# Minibinder mutations against UPF0125 protein QT397_22835

The target is UPF0125 protein QT397_22835 from Gammaproteobacteria.

Target sequence: MTEEKTISVEVVYALPHEQRLMRLLVSEGTTAREALIRSGIPKEYPEVDPDTAKMGIFAQVLGSKGLPPAESYVLQPGDRVEVYRPLIADPKEARKQRAEKAKRMAEKKKGAEGTSA

Starting binder: MSALYAKMEREVKSVKELRRFFKKNKKDFVKYAKENGGDFSEEDVKDLIEYNIDEWGGSLLGIKMKLMAALQ

Predicted starting complex, target first:
């Protein structure tokens, strides 16, 4: 008898040039927070704290806009728990960050061109 | 999952296609943001898209999910 009431879910933590995607079998009634803990991601990435990390389900931020928080959101089969690094939602801040990055890249290129031949 | 996000998941397989998808669906992005409490112009959404591309250049999934979450 192999009947356990389990569901298949995913937990993903995306980094700039890689992502950690984990497929889990969890009991019915498991919350998004519990799935994150079960994934092992917080042990592997100490900056990911299950009690404070921003999470979403298919880009719908938990604990916001009428959705339960991660500690109360009961997972459905096939859900993907998305662990977010800090979000930038302010266009002014996004423009500032892009401008600073472009300045750093220009300075790095200028320094490289200054090497003697 | 929003209708816009679902359409983007089906149609966009690359960063080039993401830029094209935005150009074709600008008003839908602005409407999505407004429905979620934001007052973003088309240029504001464009700036957020380009920021996310710069930050996540090798992860299309990361770009899409972070962009849509940021517009909430």
């Amino acid at each position: 008898m192999t009947e356990e009431k389990t569901i298949s879910v995913e937990v993903v933590y995306a980094l700039p040039h890689e992502q950690r995607l984990m497929r889990l079998l969890v009991s019915e009634g498991t919350t998004a927070r519990e799935a994150l803990i079960r994934s092992g991601i917080p042990k592997e990435y100490p900056e990911v704290d299950p009690d404070t990390a921003k999470m979403g389900i298919f880009a719908q931020v938990l604990g916001s806009k009428g959705l339960p928080p991660a500690e109360s959101y009961v997972l459905q089969p096939g859900d993907r728990v998305e662990v977010y690094r800090p979000l930038i939602a302010d266009p002014k801040e996004a423009r500032k960050q892009r401008a600073e990055k472009a300045k750093r890249m220009a300075e790095k290129k200028k320094g490289a061109e200054g090497t003697s031949a | 999952m929003s209708a816009l996000y679902a359409k983007m998941e089906r149609e966009v397989k690359s960063v080039k296609e993401l830029r094209r998808f935005f150009k074709k669906n600008k008003k839908d992005f602005v409407k999505y943001a407004k429905e979620n409490g934001g007052d973003f112009s088309e240029e504001d959404v464009k700036d957020l898209i380009e920021y996310n591309i710069d930050e996540w250049g090798g992860s299309l999934l990361g770009i899409k999910m972070k962009l849509m979450a940021a517009l909430q």

All structures and effects on binding described here come from computation, not experiment.

## Tyrosine in place of Trp56

Binder loop residue Trp56 has no assignable contacts, because the starting design cannot be placed reliably on the target. With tyrosine, predicted binding is stronger, and this design becomes the running best. Tyr56 rests against target Ala14, Pro16 and Arg85, which may accommodate a single aromatic ring better than a bulky indole.

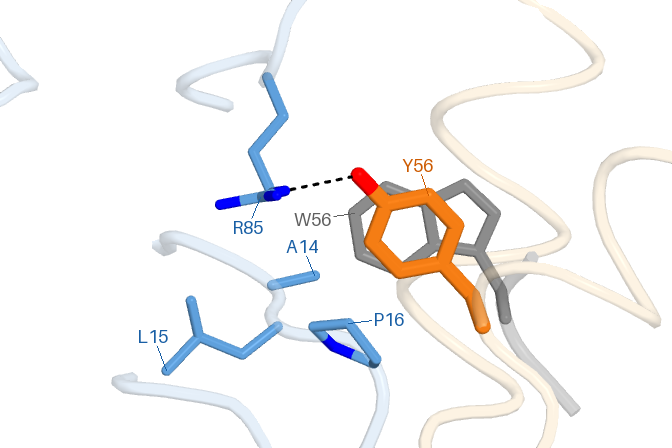
Tyrosine (orange) in place of Trp56 (gray), with target Ala14, Leu15, Pro16 and Arg85 (blue). The close-ups each come from a single predicted structure, whose polar contacts are dashed; the text goes by what most predictions agree on, which may be fewer bonds.

## Phenylalanine in place of Gln72

The binder's terminal Gln72 touches target Gln60, Val61 and Lys65, hydrogen bonding to the Val61 backbone. Phenylalanine ranks far lower. No dependable complex emerges, perhaps because a large, rigid ring fits this mostly polar loop poorly.

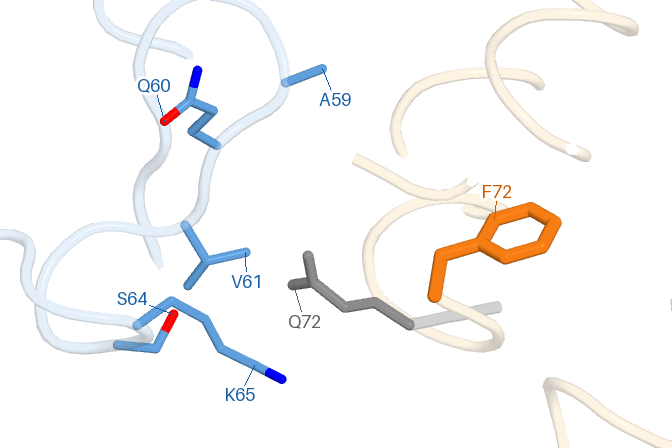
Phenylalanine in place of Gln72, near target Gln60, Val61 and Lys65.

## Histidine in place of Tyr5

Tyr5, in binder helix 1, lies against target Phe58 and Ala59 and hydrogen bonds to Arg80 and Glu82. Histidine makes a poorer predicted binder. Its placement is uncertain, but the shorter side chain probably cannot reach the partners of tyrosine's hydroxyl.

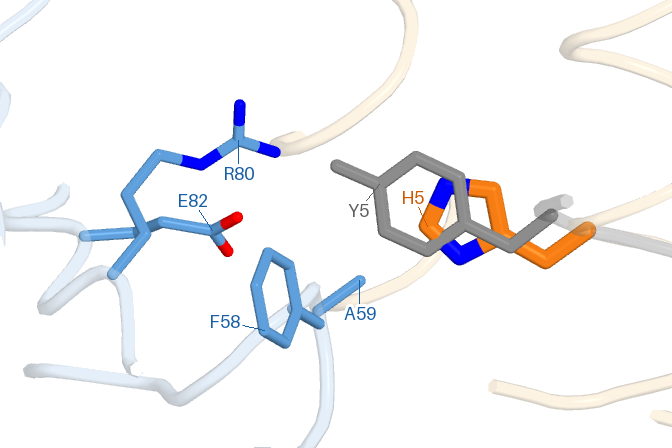
Histidine in place of Tyr5, with target Phe58, Ala59, Arg80 and Glu82.

## Leucine in place of Phe40

Phe40, in a binder loop, contacts target Pro91. Leucine ranks about the same and is not kept. It still meets Pro91, suggesting that this contact needs no aromatic ring. Elsewhere, binder Asn36 gains a hydrogen bond to target Lys65, while binder Tyr5 loses one to target Glu82.

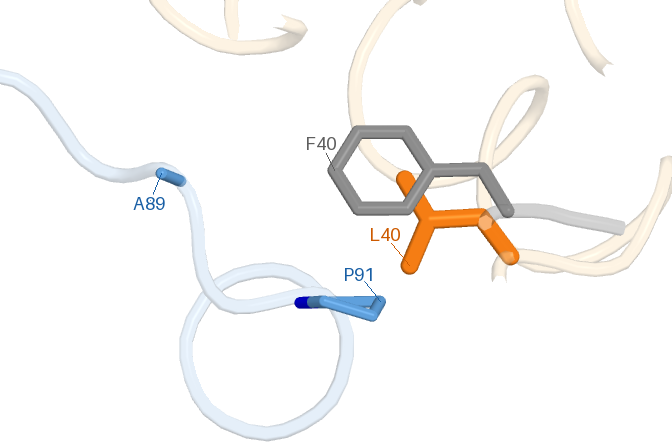
Leucine in place of Phe40, beside target Ala89 and Pro91.

## Asparagine in place of Tyr5, glutamine in place of Ala69

Binder Tyr5 links target Arg80 and Glu82, while Ala69 in helix 4 sits against target Tyr84. Predicted binding is much weaker with these mutations, and the binding geometry is unresolved. Losing the ring, crowding the alanine's space, or both could be responsible.

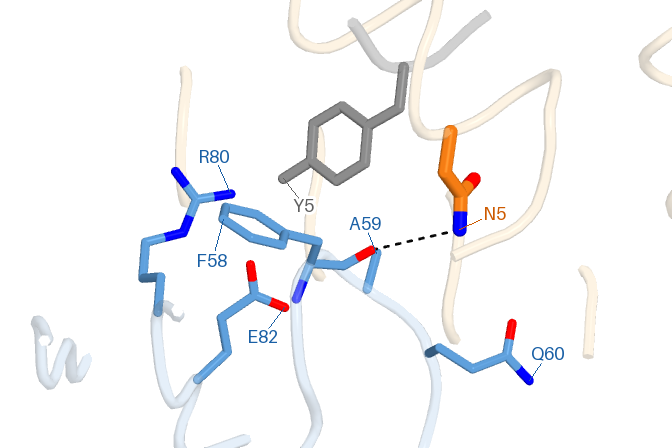
Asparagine in place of Tyr5, with target Phe58, Ala59, Arg80 and Glu82.

## Tyrosine in place of Phe40, arginine in place of Leu61

Binder Phe40 touches target Pro91, and Leu61 in helix 4 touches target Gln19. This design ranks far lower and has no trustworthy docked arrangement. A new positive charge near target Arg80 could be unfavorable, though the pair alone cannot separate the two mutations.

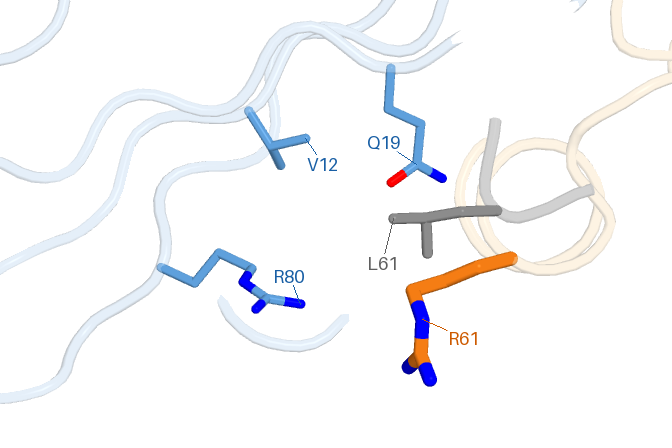
Arginine in place of Leu61, near target Val12, Gln19 and Arg80.

## Aspartate in place of Asn36, threonine in place of Glu55

Asn36, in binder helix 2, hydrogen bonds through its backbone to target Lys65, while Glu55 in helix 3 grazes target Pro16. Together the mutations are predicted to destabilize the complex. The binder's position becomes uncertain, and the modest original contacts do not explain why.

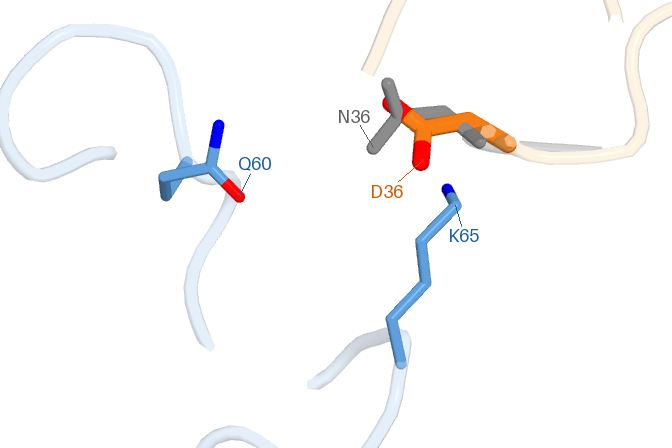
Aspartate in place of Asn36, overlaid on the earlier design's pose, with target Gln60 and Lys65.

## Tyrosine in place of Leu48

Leu48, in binder helix 3, nestles against target Ala89 and Pro91. Tyrosine gives weaker predicted binding. Its contacts cannot be assigned, but a long ring with a polar tip may fit this small nonpolar patch poorly.

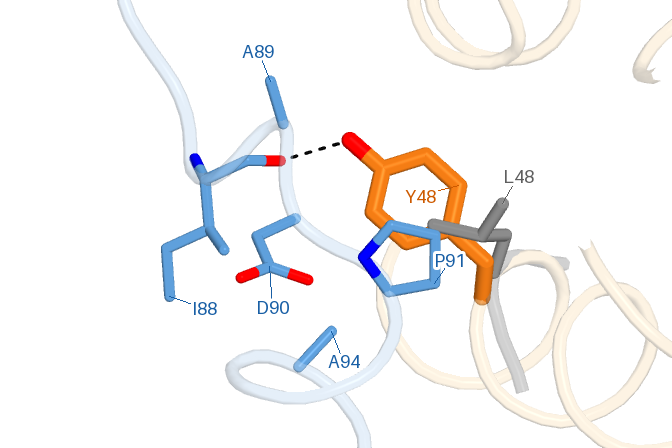
Tyrosine in place of Leu48, with target Ile88, Ala89, Pro91 and Ala94.

## Alanine in place of Asp47

Also in helix 3, binder Asp47 forms a salt bridge with target Arg95. Predicted binding is essentially unchanged with alanine, so the running best stands. Ala47 only brushes target Pro91, Ala94, Arg95 and Arg98. The bridge apparently adds little, as is common when water competes for charged groups.

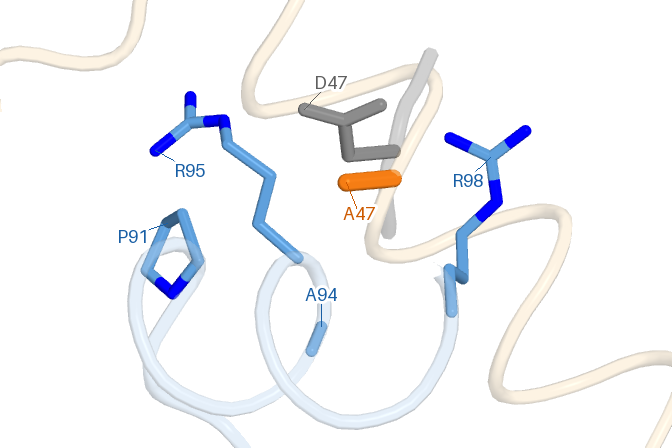
Alanine in place of Asp47, with target Pro91, Ala94, Arg95 and Arg98.

## Tyrosine in place of Glu9, valine in place of Met68

Binder Glu9 (helix 1) and Met68 (helix 4) make only glancing contact with target Arg80 and Ala59, respectively. The design is a poorer predicted binder, with no reliable orientation. Removing a negative charge near Arg80 might hurt, as might valine's low helix propensity.

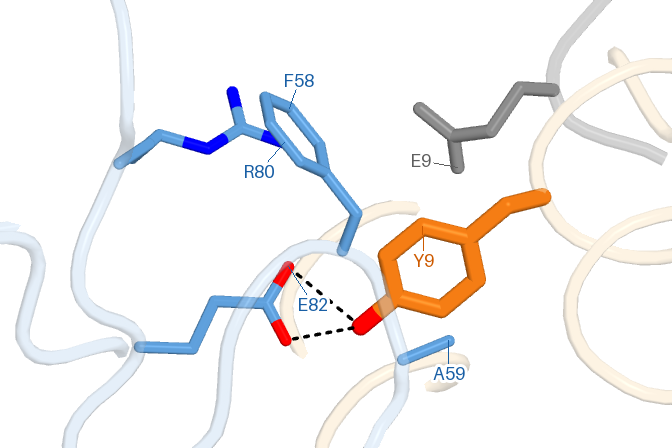
Tyrosine in place of Glu9, near target Phe58, Ala59, Arg80 and Glu82.

## Valine in place of Leu48

This mutation shortens the binder side chain that meets target Ala89 and Pro91. It ranks lower, leaving the modelled complex uncertain. Since both a larger and a smaller residue fare worse, leucine's particular reach and shape probably matter.

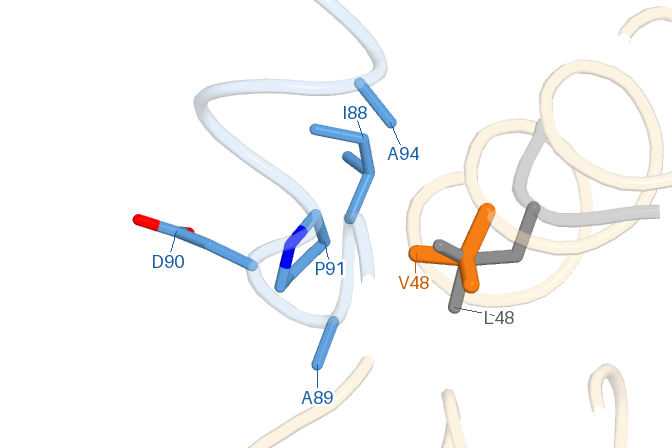
Valine in place of Leu48, with target Ile88, Ala89, Pro91 and Ala94.

## Valine in place of Gln72

Binder Gln72 lies along target Gln60 and Lys65 and bonds to the Val61 backbone. Valine leaves the ranking about level and is not carried forward. It touches target Lys65 and hydrogen bonds to it through the backbone, while binder Tyr51 and Glu55 gain hydrogen bonds elsewhere. These may offset the lost glutamine contacts.

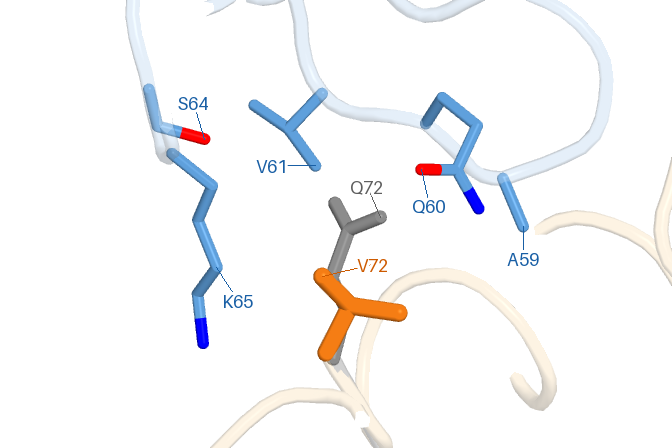
Valine in place of Gln72, near target Gln60, Val61 and Lys65.

## Tyrosines in place of Lys13 and Lys66

Binder loop residue Lys13 has no persistent target contact. Lys66, in helix 4, touches target Leu87 and hydrogen bonds to the Pro86 backbone. Predicted binding is much stronger, and both mutations join the running best.

Tyr66 fits against target Ala14, Tyr84, Arg85 and Leu87, hydrogen bonding to the backbones of Ala14 and Arg85. Tyr13 finds no lasting partner on the target. The ring and hydroxyl at 66 offer a plausible explanation, but neither mutation is tested alone.

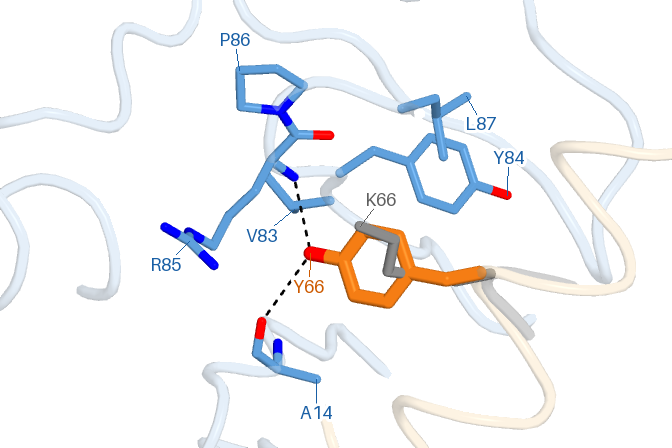
Tyrosine in place of Lys66, with target Ala14, Tyr84, Arg85, Pro86 and Leu87.

## Tyrosine in place of Phe40

Binder Phe40 still rests on target Pro91. Tyrosine alone makes a comparable predicted binder, so phenylalanine stays. Tyr40 keeps that contact and adds a hydrogen bond to the target Ala89 backbone, which may only repay the cost of shedding water. This tolerance points toward Arg61 as the problem in the earlier pair, although the background now differs.

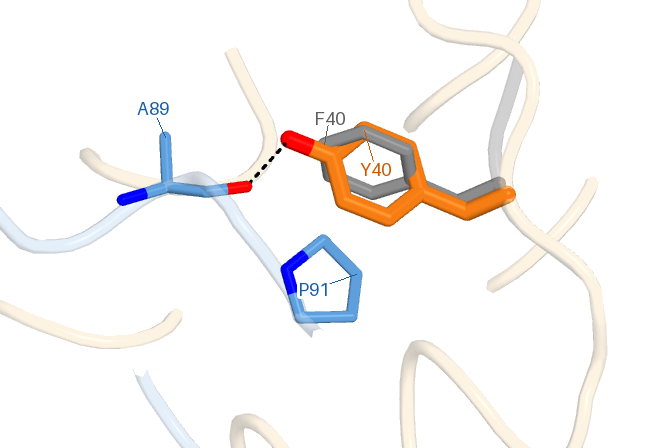
Tyrosine in place of Phe40, beside target Ala89 and Pro91.

## Valine in place of Tyr56

Binder Tyr56 now covers target Leu15, Pro16 and Arg85, with a hydrogen bond to Arg85. Valine is predicted to destabilize the complex. It only skims those residues, and binder Tyr5 and Tyr66 lose their hydrogen bonds to target Glu82 and Ala14, respectively. Valine seems too small where tryptophan may be too large.

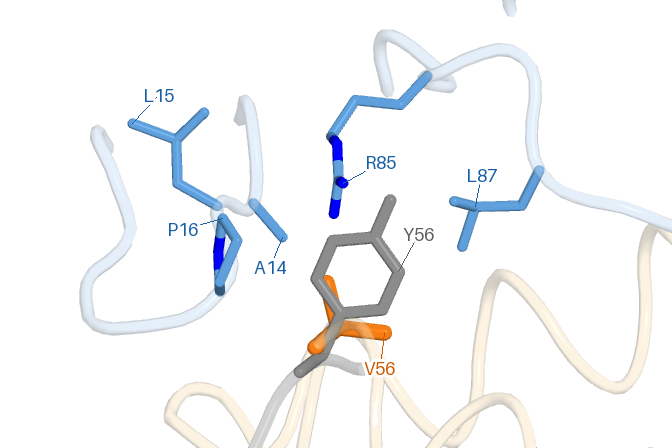
Valine in place of Tyr56, with target Leu15, Pro16, Arg85 and Leu87.

## Tyrosine in place of Asn52

Asn52, in binder helix 3, makes no consistent contact with the target. Tyrosine ranks higher and enters the running best. It hydrogen bonds to the target Ile88 backbone, probably spanning a gap that asparagine cannot. Binder Tyr51 also gains a hydrogen bond to target Gln97, and binder Glu55 a salt bridge with target Lys101, both of which may contribute.

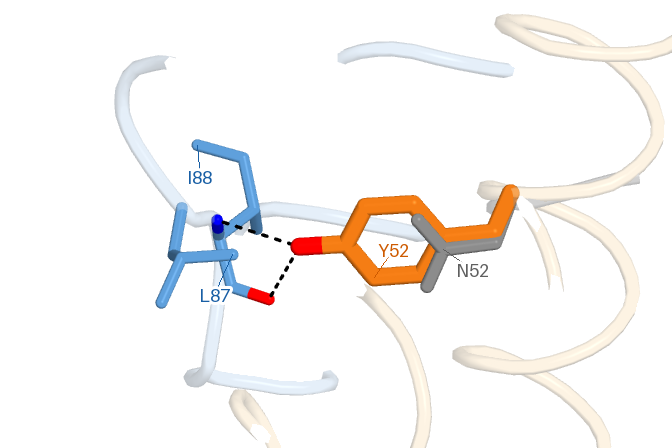
Tyrosine in place of Asn52, near target Leu87 and Ile88.

## What the target wants from a binder

The best design overall carries tyrosines in place of Lys13, Asn52, Trp56 and Lys66. It ranks far above the start, and its interface is predicted with confidence.

Final binder: MSALYAKMEREVYSVKELRRFFKKNKKDFVKYAKENGGDFSEEDVKDLIEYYIDEYGGSLLGIKMYLMAALQ

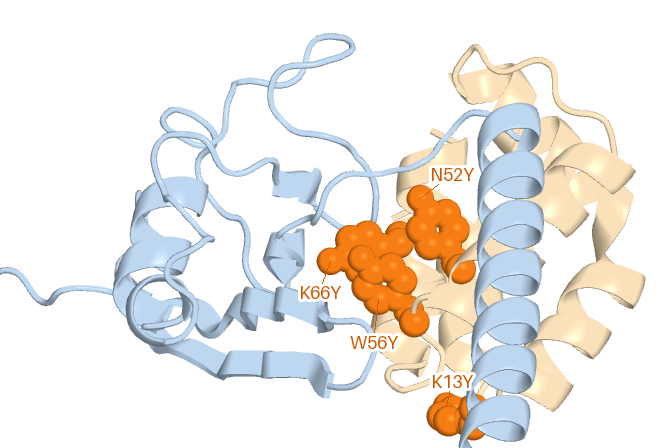
The final complex, with the target pale blue, the binder pale orange and side chains that differ from the start as orange spheres.

The predictions favor tyrosine where it can cover target surface or reach a backbone hydrogen bond. Binder Tyr56 and Tyr66 do this around target Ala14 to Pro16 and Tyr84 to Leu87, though Tyr66 is only assessed alongside Tyr13. Binder Tyr52 reaches target Ile88, and binder Tyr5 joins target Phe58, Arg80 and Glu82.

Near target Pro91, they favor leucine at binder position 48, while position 40 accepts phenylalanine, leucine or tyrosine. Position 47 can do without its charge, and position 72 takes glutamine or valine.

They disfavor histidine at 5, tyrosine or valine at 48, tryptophan or valine at 56, and especially phenylalanine at 72. More tentatively, since the evidence comes from paired mutations, they favor keeping binder Leu61 nonpolar and Ala69 small.